# Editing a minibinder against a bacterial methyltransferase

The target was a bacterial methyltransferase, possibly a single domain of it.

Target sequence: MKISTGAEFYDNDEAFLAYTKHRQQKENANDTIEKPAILQLLGDVTDANVLDLGCGNAGFGAVLLKQGCFSYTGVDGSINMINAAQQQLLNYPNARVLHESMEHYTPPRTEYDLVTARLSLHYMEDLASIFTKVNQALKPEGRFIFSVEHPVITSTLQPSALRTNWTVDNYFSMGFRQQHWMGGYVQKYHRTLEEYFSLMQQSGFTVTNLKEACPQQEHFDNVETYERRMRIPLFLLMSGVKNR

Starting binder: MTEEEEIRMDELLQQFYDLANQIGYLYNEYIELAGEAPKAYKEPIEFLRSSDPNEVLWDLADNPSVEKVEAIVNDLKNMKKNFEEAIEELKKQ

A model of the two together, with the target as the first chain:
Amino acid sequence: MKISTGAEFYDNDEAFLAYTKHRQQKENANDTIEKPAILQLLGDVTDANVLDLGCGNAGFGAVLLKQGCFSYTGVDGSINMINAAQQQLLNYPNARVLHESMEHYTPPRTEYDLVTARLSLHYMEDLASIFTKVNQALKPEGRFIFSVEHPVITSTLQPSALRTNWTVDNYFSMGFRQQHWMGGYVQKYHRTLEEYFSLMQQSGFTVTNLKEACPQQEHFDNVETYERRMRIPLFLLMSGVKNR
Amino acid sequence: MTEEEEIRMDELLQQFYDLANQIGYLYNEYIELAGEAPKAYKEPIEFLRSSDPNEVLWDLADNPSVEKVEAIVNDLKNMKKNFEEAIEELKKQ
């Protein structure tokens, strides 16, 4: 057997690499479904002090800064994401990012007009503690807006998107779900839709909106993709206003 | 899809996730033995690894079909074989 620790190893798989690079984008669910929905919920962010929990590479932060928010603070537990976020926000002197886990971060009290958490809370076991910290960080009448994977999806972690159906099982048994992936695992915490709503109310918020992020055809180049996405709900979004 | 296509898709999905997981372990083992990731595979594997396993086939193929998923599975079989051969050669050094 010929050893190939160099060029031969690379050459044998160039077709797969070209295939994956060609296929790595365009109509992913986060950009076509979740992002338009949360931007609609946000409304006018002009002059707002914003805290973004689980900010990732801060691409969302750049959007809010372009829309005129007064300040942006992003928080993420991944150093790789923080490094990317710092590059993303390099030209915004009113932006910063912090390498902190959501569980252990304690934000300044009564500082923010808006707290966002996009597709991050469904990894968290103790959501009540996080919601309490968010409430404390908000000014009076401050807003909390979040998105999670839909409880239909988190009830059973399975690769069923190809069949455009989803098997719902153990829906009322809240707790961790685990899926092995690429030499490790993905772990998400399943909660019912009602549980998310109750946690908001118990944490001092009046819920002002709930969306399941119905896909809008204008965001799709491929009508077949749009039609398949209309078949199962992928996301749950909620907004609330601090009431105490 | 027909009932026969649904059965075939279930089989292909199981193969896809089994192969992806095996490749993830082989990638880790290669790095341990060689001290670095294989350059040709680093970008695509890190893309797959960072992807949501429930959505990754949508990222690889617009509007995936039995035929498209079968092609992806075949490509992963070749990738797995290449990793196994490369690791075996590193162990001889």

All structures and effects on binding described here were predicted by computation, and none was measured at the bench.

## Around the target's Trp181 and Met182

The first design carried R49K. Arg49, in the binder's second helix, had packed against the target's Met182 and hydrogen-bonded to its backbone. With this edit, the complex was predicted to form more readily. Lys49 kept the packing without the hydrogen bond, while binder Asn21 gained a bond to the target's Gly183 backbone and binder Tyr30 reached target Phe9. The benefit may have come from these adjustments elsewhere. This design became the current lead.

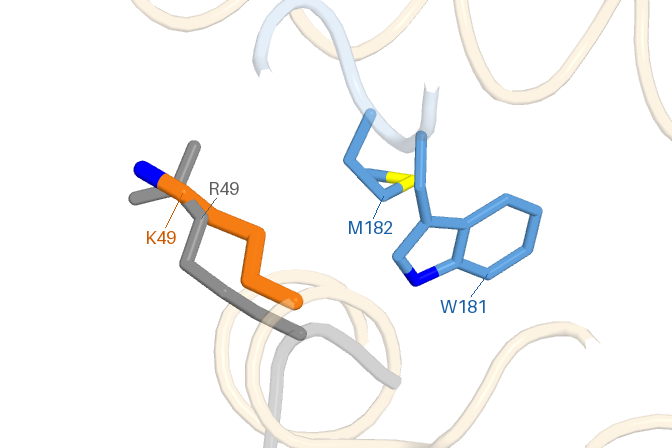
R49K beside target Trp181 and Met182, with the old side chain in gray, the new one in orange and target residues in blue. Throughout, dashed lines are the polar contacts of just the one model drawn; the text follows the consensus of the predictions, so the two can differ.

The next design paired N21E with F47H. Binder Asn21 had rested on the target's His180 and Trp181 and bonded to the backbone from Trp181 to Gly183, while Phe47 only grazed target Thr20. Once both edits were introduced, the predicted interaction weakened. Glu21 kept only the bonds to Met182 and Gly183, His47 found no lasting partner, and binder Asp52 lost its salt bridge to target Lys188. The thinner contacts may explain the decline, but neither edit could be singled out.

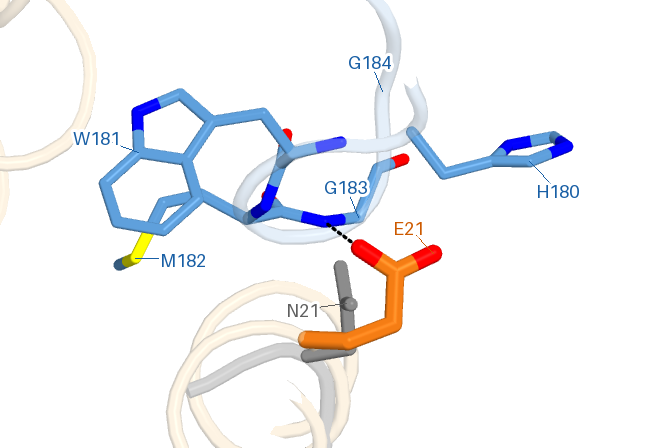
N21E beside the target stretch from His180 to Gly184.

N21E was then combined with V56I and E89Y. Besides the Asn21 contacts just described, binder Val56 had touched target Trp181, and Glu89 target Thr5. The modeled complex suggested binding about equal to the current lead's. Glu21 this time held all three backbone partners and bonded to His180, while Ile56 and Tyr89 kept their predecessors' contacts. Glutamate could evidently be accommodated here, but the current lead stayed.

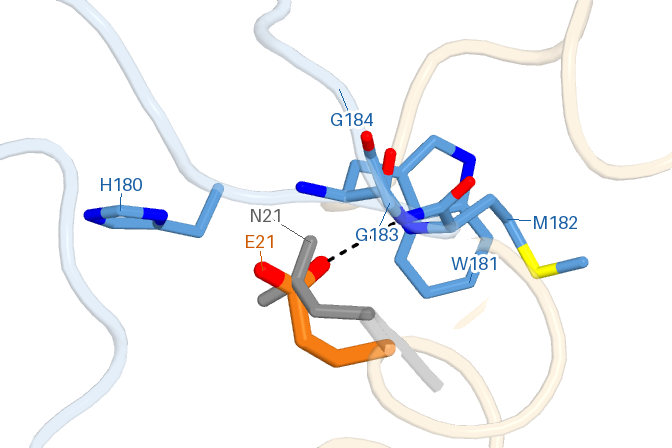
N21E with target His180, Trp181, Met182 and Gly183.

## Near the target's Arg163 and Arg229

E55S changed a glutamate in the binder's third helix that had formed a salt bridge with target Arg229. The complex was expected to form less readily. Ser55 made no consistent contact, and a new salt bridge from binder Asp59 to target Arg23 did not make up the difference. In this pose the charge pair with Arg229 probably mattered, and a short, neutral serine could not replace it.

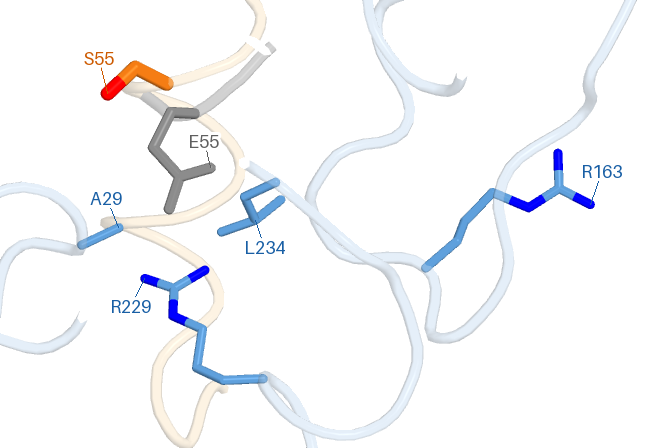
E55S with target Ala29, Arg163, Arg229 and Leu234.

P44E and A61S came together. Binder Pro44 had lain against the target's Leu17 and Thr20, and Ala61 had no regular partner. With both in place, the predicted interaction strengthened. The binder shifted, setting Glu44 against target Phe16 and Leu17. Ser61 packed on target Arg163 and hydrogen-bonded to Arg229 and, through its own backbone, to Arg228, while binder Glu6 gained a salt bridge to Arg163. Removing a proline may have eased the second helix, and a hydroxyl suits an arginine-rich patch, but the credit could not be divided. Both edits entered the current lead.

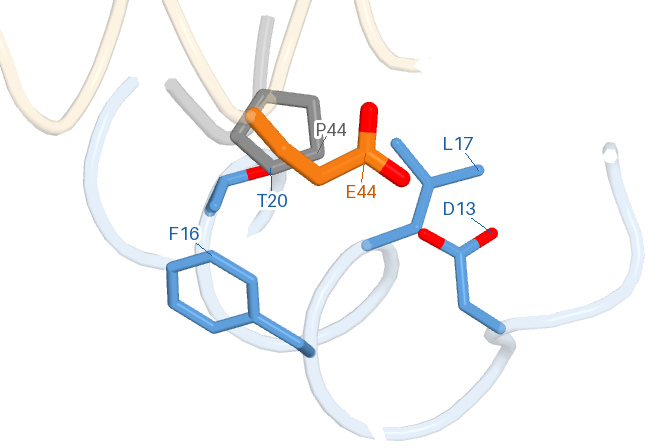
P44E with target Asp13, Phe16, Leu17 and Thr20.

Another design combined K49R and E55S. Binder Lys49 had packed on target Met182, and Glu55, in the shifted pose, had packed on and bonded to target Asn28. Modeling suggested no real change in binding, and the edits were not kept. Arg49 only brushed Met182, and Ser55 bonded to target Arg23. Serine may have been tolerated now because position 55 no longer had a salt bridge to lose.

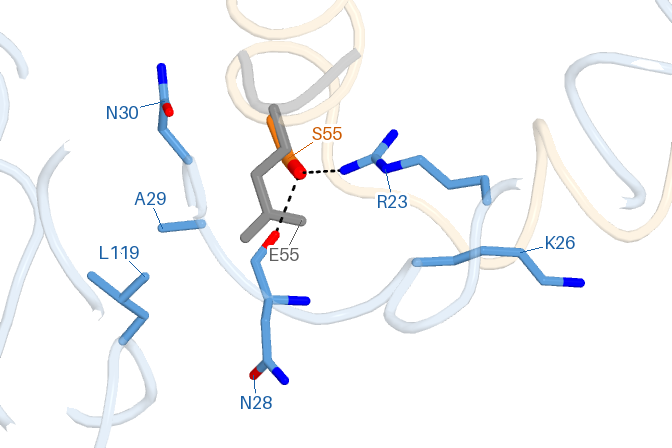
E55S with target Arg23, Lys26, Asn28 and Asn30.

D10Q neutralized a first-helix aspartate that had packed on target Arg163 and formed a salt bridge with it. The complex was predicted to form about as readily as the current lead's. Gln10 settled against target Ala161 and Leu162, and binder Ser61 hydrogen-bonded to Arg163. With binder Glu6 also serving that arginine, the aspartate was probably redundant. The current lead stood.

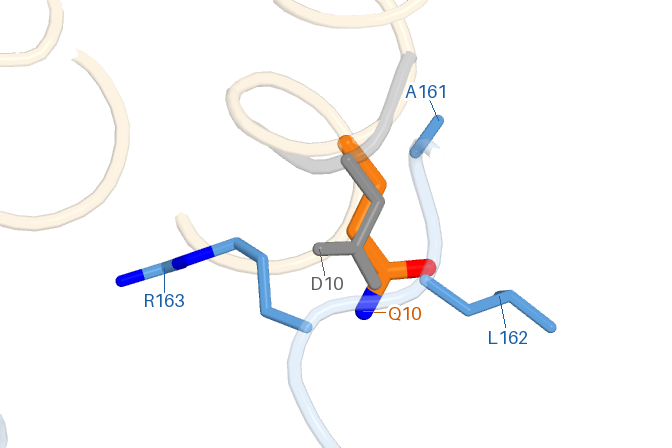
D10Q beside target Ala161, Leu162 and Arg163.

## Along the target's exposed backbone

One design brought together A20Q, K39E and D59R. Binder Ala20 had touched target Trp181, and Lys39 target Gly6. Asp59 had contacted the target's Tyr19, Arg23 and Ala29, with a hydrogen bond to the tyrosine and a salt bridge to the arginine. Once these edits were introduced, the modeled interaction strengthened. Gln20 stayed on Trp181 and reached the target's Met182 backbone, while Glu39 had no settled contact. Arg59 lay along target Tyr19, Arg23 and Asn28 and bonded to the Arg23 backbone. Long side chains that both pack and bond to backbone may have outweighed the lost salt bridge, though no edit was tested alone. All three passed into the current lead.

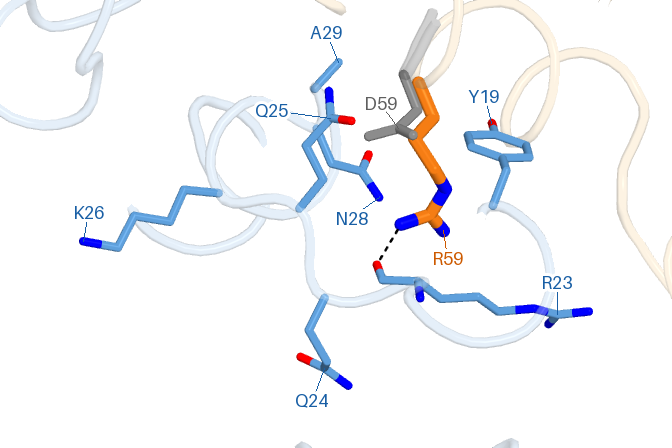
D59R with target Tyr19, Arg23, Asn28 and Ala29.

D75E lengthened an aspartate in the binder's fourth helix that had bonded to the backbone of target Ala15 and Phe16. The model suggested essentially unaltered binding, so the current lead remained. Glu75 made no stable contact, which implied that those hydrogen bonds contributed little.

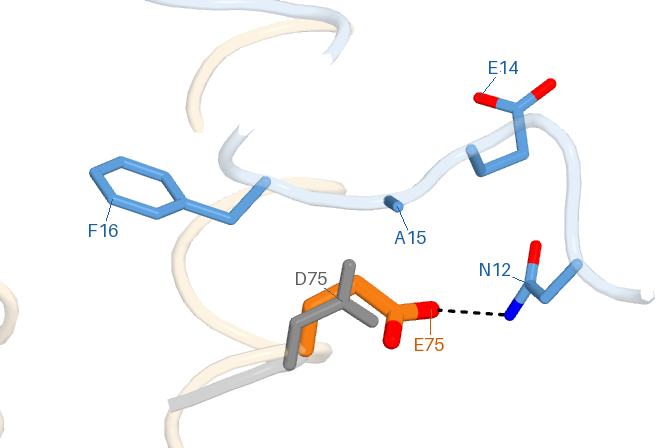
D75E with target Asn12, Glu14, Ala15 and Phe16.

N21D, E46M and D75N followed. Binder Asn21 had touched target His180 and bonded to the backbone from Trp181 to Gly183, Glu46 had skimmed target Asn80, and Asp75 had held the backbone bonds just described. The complex was expected to form about as readily, and the edits were left behind. Asp21 retained His180, Met182 and Gly183, Met46 had no regular partner, and Asn75 moved to the target's Asn12 backbone. These positions seemed to allow some latitude.

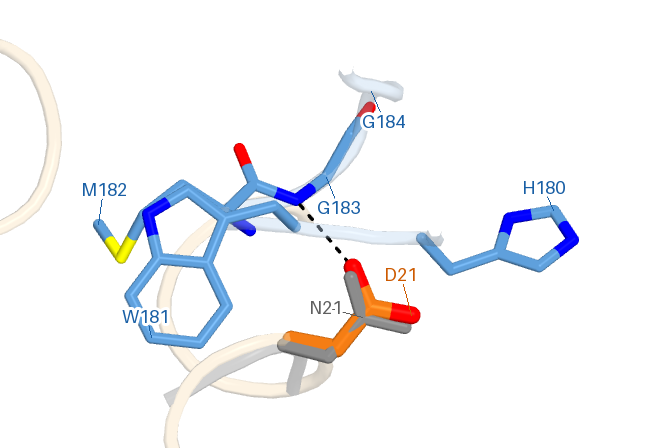
N21D beside target His180, Trp181, Met182 and Gly183.

The next edits were M1L, Q20F and K49R. Binder Met1 had bonded through its backbone to target Glu224, Gln20 had packed on target Trp181 and bonded to the Met182 backbone, and Lys49 had rested on Met182. Together they weakened the predicted interaction sharply. Leu1 kept its bond, and Arg49 regained one to Met182. Phe20 packed among target Phe16, Trp181 and Met182 but could not hydrogen-bond, and binder Asn21 lost its bond to target Gly183. A bulky ring may have disturbed this polar edge, although the other edits could have contributed.

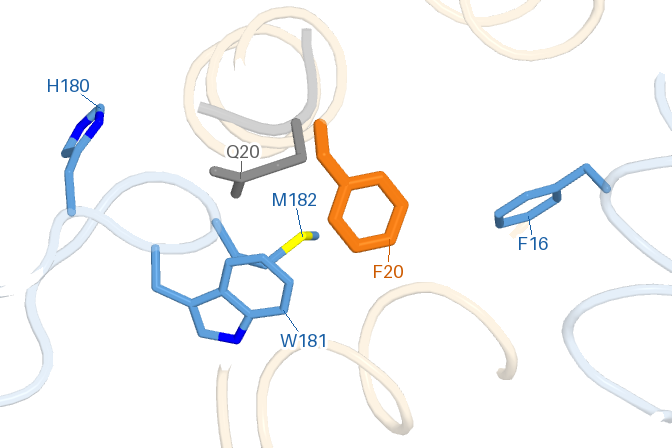
Q20F among target Phe16, His180, Trp181 and Met182.

## The binder's second and third helices

E55Q, W58Y and L60F all fell in the third helix. Binder Glu55 had only just reached target Asn30, Trp58 had nestled against target Glu149, Ile153, Leu234 and Phe235, and Leu60 had touched target Tyr19. The modeled complex suggested looser binding than the current lead's. Gln55 made only glancing contacts, and Phe60 stayed on Tyr19. Tyr58 kept Leu234 and picked up target Ala29 and a backbone bond to Arg229, but lost its other three partners. The smaller ring plausibly filled the pocket less well, though it was not tested alone.

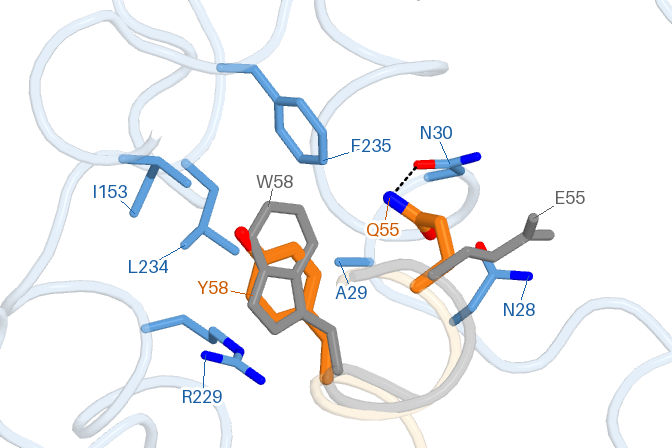
W58Y and E55Q with target Asn28, Ala29, Asn30, Ile153, Leu234 and Phe235.

Another design carried L13Q, P53L and D62K. Binder Leu13 had packed on target Ala161 and Arg163, and Pro53 on target Gln179, Trp181 and Val186. Asp62 had touched target Thr225 and formed salt bridges with Arg228 and Arg229. The complex was predicted to form far less readily. The binder could not be placed reliably, so no new contacts could be read. A lysine facing two arginines would be expected to repel them, but either packing change might also have been responsible.

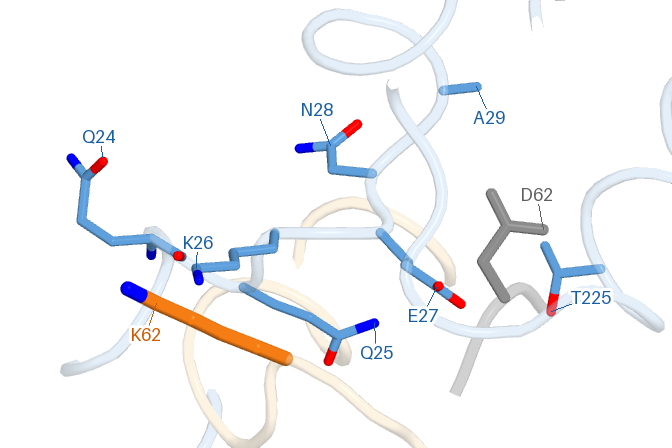
D62K, with the variant laid onto the earlier design's pose, near target Gln24 to Ala29 and Thr225.

L48M, D52M and W58K were introduced together. Binder Leu48 had packed on target Phe16 and Met182, with a backbone bond to Trp181. Asp52 had bonded to target Tyr123 and paired with Lys188, close to the like-charged Glu149, and Trp58 had occupied its pocket. The predicted interaction weakened greatly, and no trustworthy pose emerged. Losing a polar anchor and a large aromatic surface at once was a plausible cause, but the individual costs remained unknown.

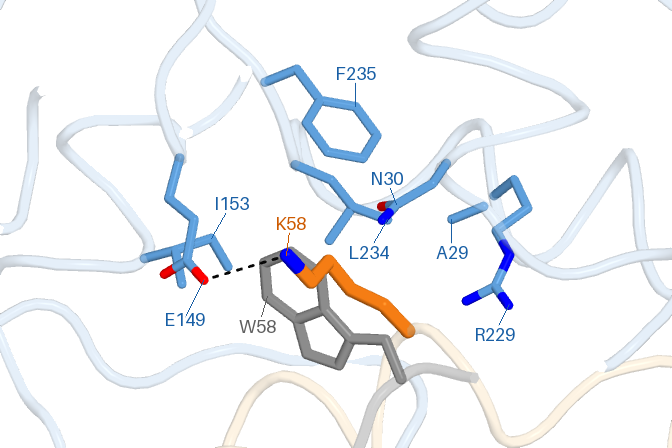
W58K with target Glu149, Ile153, Arg229, Leu234 and Phe235.

Q20A, R59D and N82D formed the next design. Binder Gln20 had engaged target Trp181 and Met182, Arg59 had lain along target Tyr19, Arg23 and Asn28, and Asn82 had no consistent partner. Modeling suggested much looser binding. The pose moved, leaving Ala20 with only Trp181, while Asp59 scarcely reached Asn28 and Asp82 scarcely reached target Ile3. Binder Glu6 also lost its salt bridge to target Arg163. This supported a role for the long side chains at 20 and 59, without separating them from each other or from N82D.

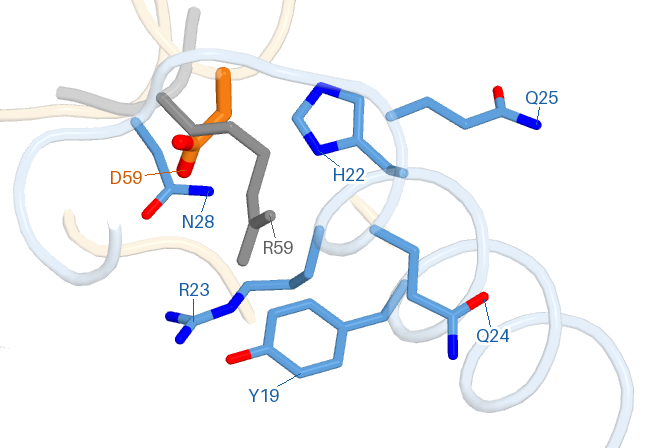
R59D with target Tyr19, His22, Arg23 and Asn28.

E44L, L48K and F83K were also tried as a group. Binder Glu44 had packed on target Phe16 and Leu17, Leu48 had spanned target Phe16 and Met182, and Phe83 had no lasting contact. The complex was expected to form much less readily. In a shifted pose, Leu44 added Met182, Lys48 bonded to the Met182 backbone but left Phe16, and Lys83 engaged target Phe9 and Asp13. Binder Phe16 and Phe47 both lost the target's Phe16. A charge at 48 may have broken up this hydrophobic cluster, although the other edits could share the blame.

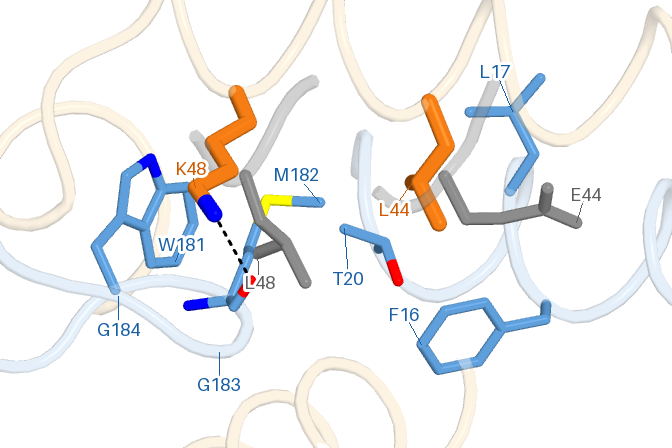
E44L and L48K with target Phe16, Leu17, Trp181 and Met182.

W58R altered only the binder tryptophan that had packed against target Glu149, Ile153, Leu234 and Phe235. Once it was introduced, the predicted interaction weakened. Arg58 formed a salt bridge with Glu149 and kept Leu234, but lost Ile153 and Phe235. A charge pair apparently could not replace the broad ring in this largely hydrophobic pocket, consistent with the designs carrying tyrosine or lysine there.

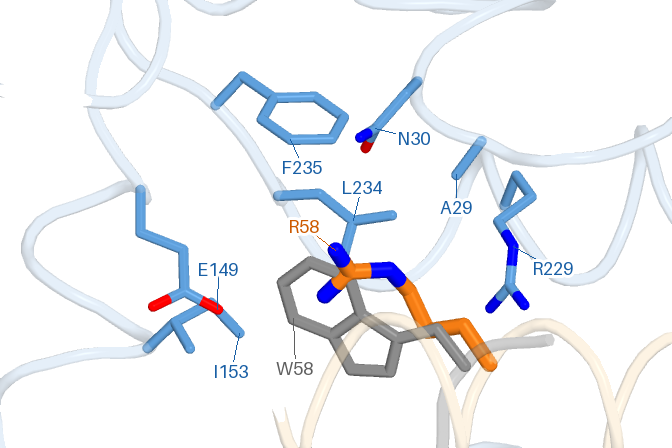
W58R with target Glu149, Ile153, Leu234 and Phe235.

## What this target wants from a binder

The best design overall carried A20Q, K39E, P44E, R49K, D59R and A61S. It was predicted to bind far better than the starting binder, with a confidently modeled interface.

Final binder: MTEEEEIRMDELLQQFYDLQNQIGYLYNEYIELAGEAPEAYKEEIEFLKSSDPNEVLWRLSDNPSVEKVEAIVNDLKNMKKNFEEAIEELKKQ

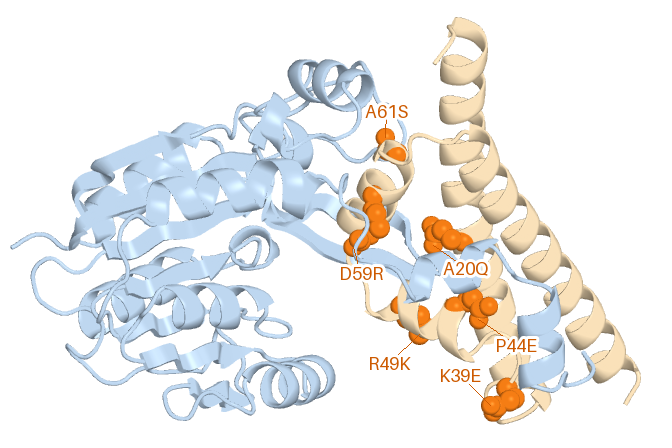
The whole final complex, with the target in pale blue, the binder in pale orange and side chains that differ from the start as orange spheres.

The predictions favored hydrophobic cover for three target patches. Binder Trp58 filled the pocket at Ile153, Leu234 and Phe235. Binder Tyr17, Pro53, Val56 and Leu57 covered Trp181, and binder Phe47 and Leu48 helped enclose the target's Phe16, with Leu48 also reaching Met182.

Around these patches, the predictions favored polar side chains able to reach the target's backbone: binder Gln20 and Asn21 at Trp181 to Gly183, and binder Arg59 at Arg23. Acidic binder residues met the target's positive charges, with Glu6 at Arg163, Asp52 at Lys188 and Asp62 at Arg228 and Arg229. Lys49 was favored as a single edit, and Glu44 and Ser61 as a pair. Binder positions 10, 21 and 75 tolerated similar polar residues, while the value of Glu55 seemed to depend on the pose.

The predictions argued most directly against replacing Trp58. On the less certain evidence of combined edits, they also disfavored a bulky aromatic at binder position 20, shortening 20 and 59 together, lysine at 48 or 62, and removing the acid at 52.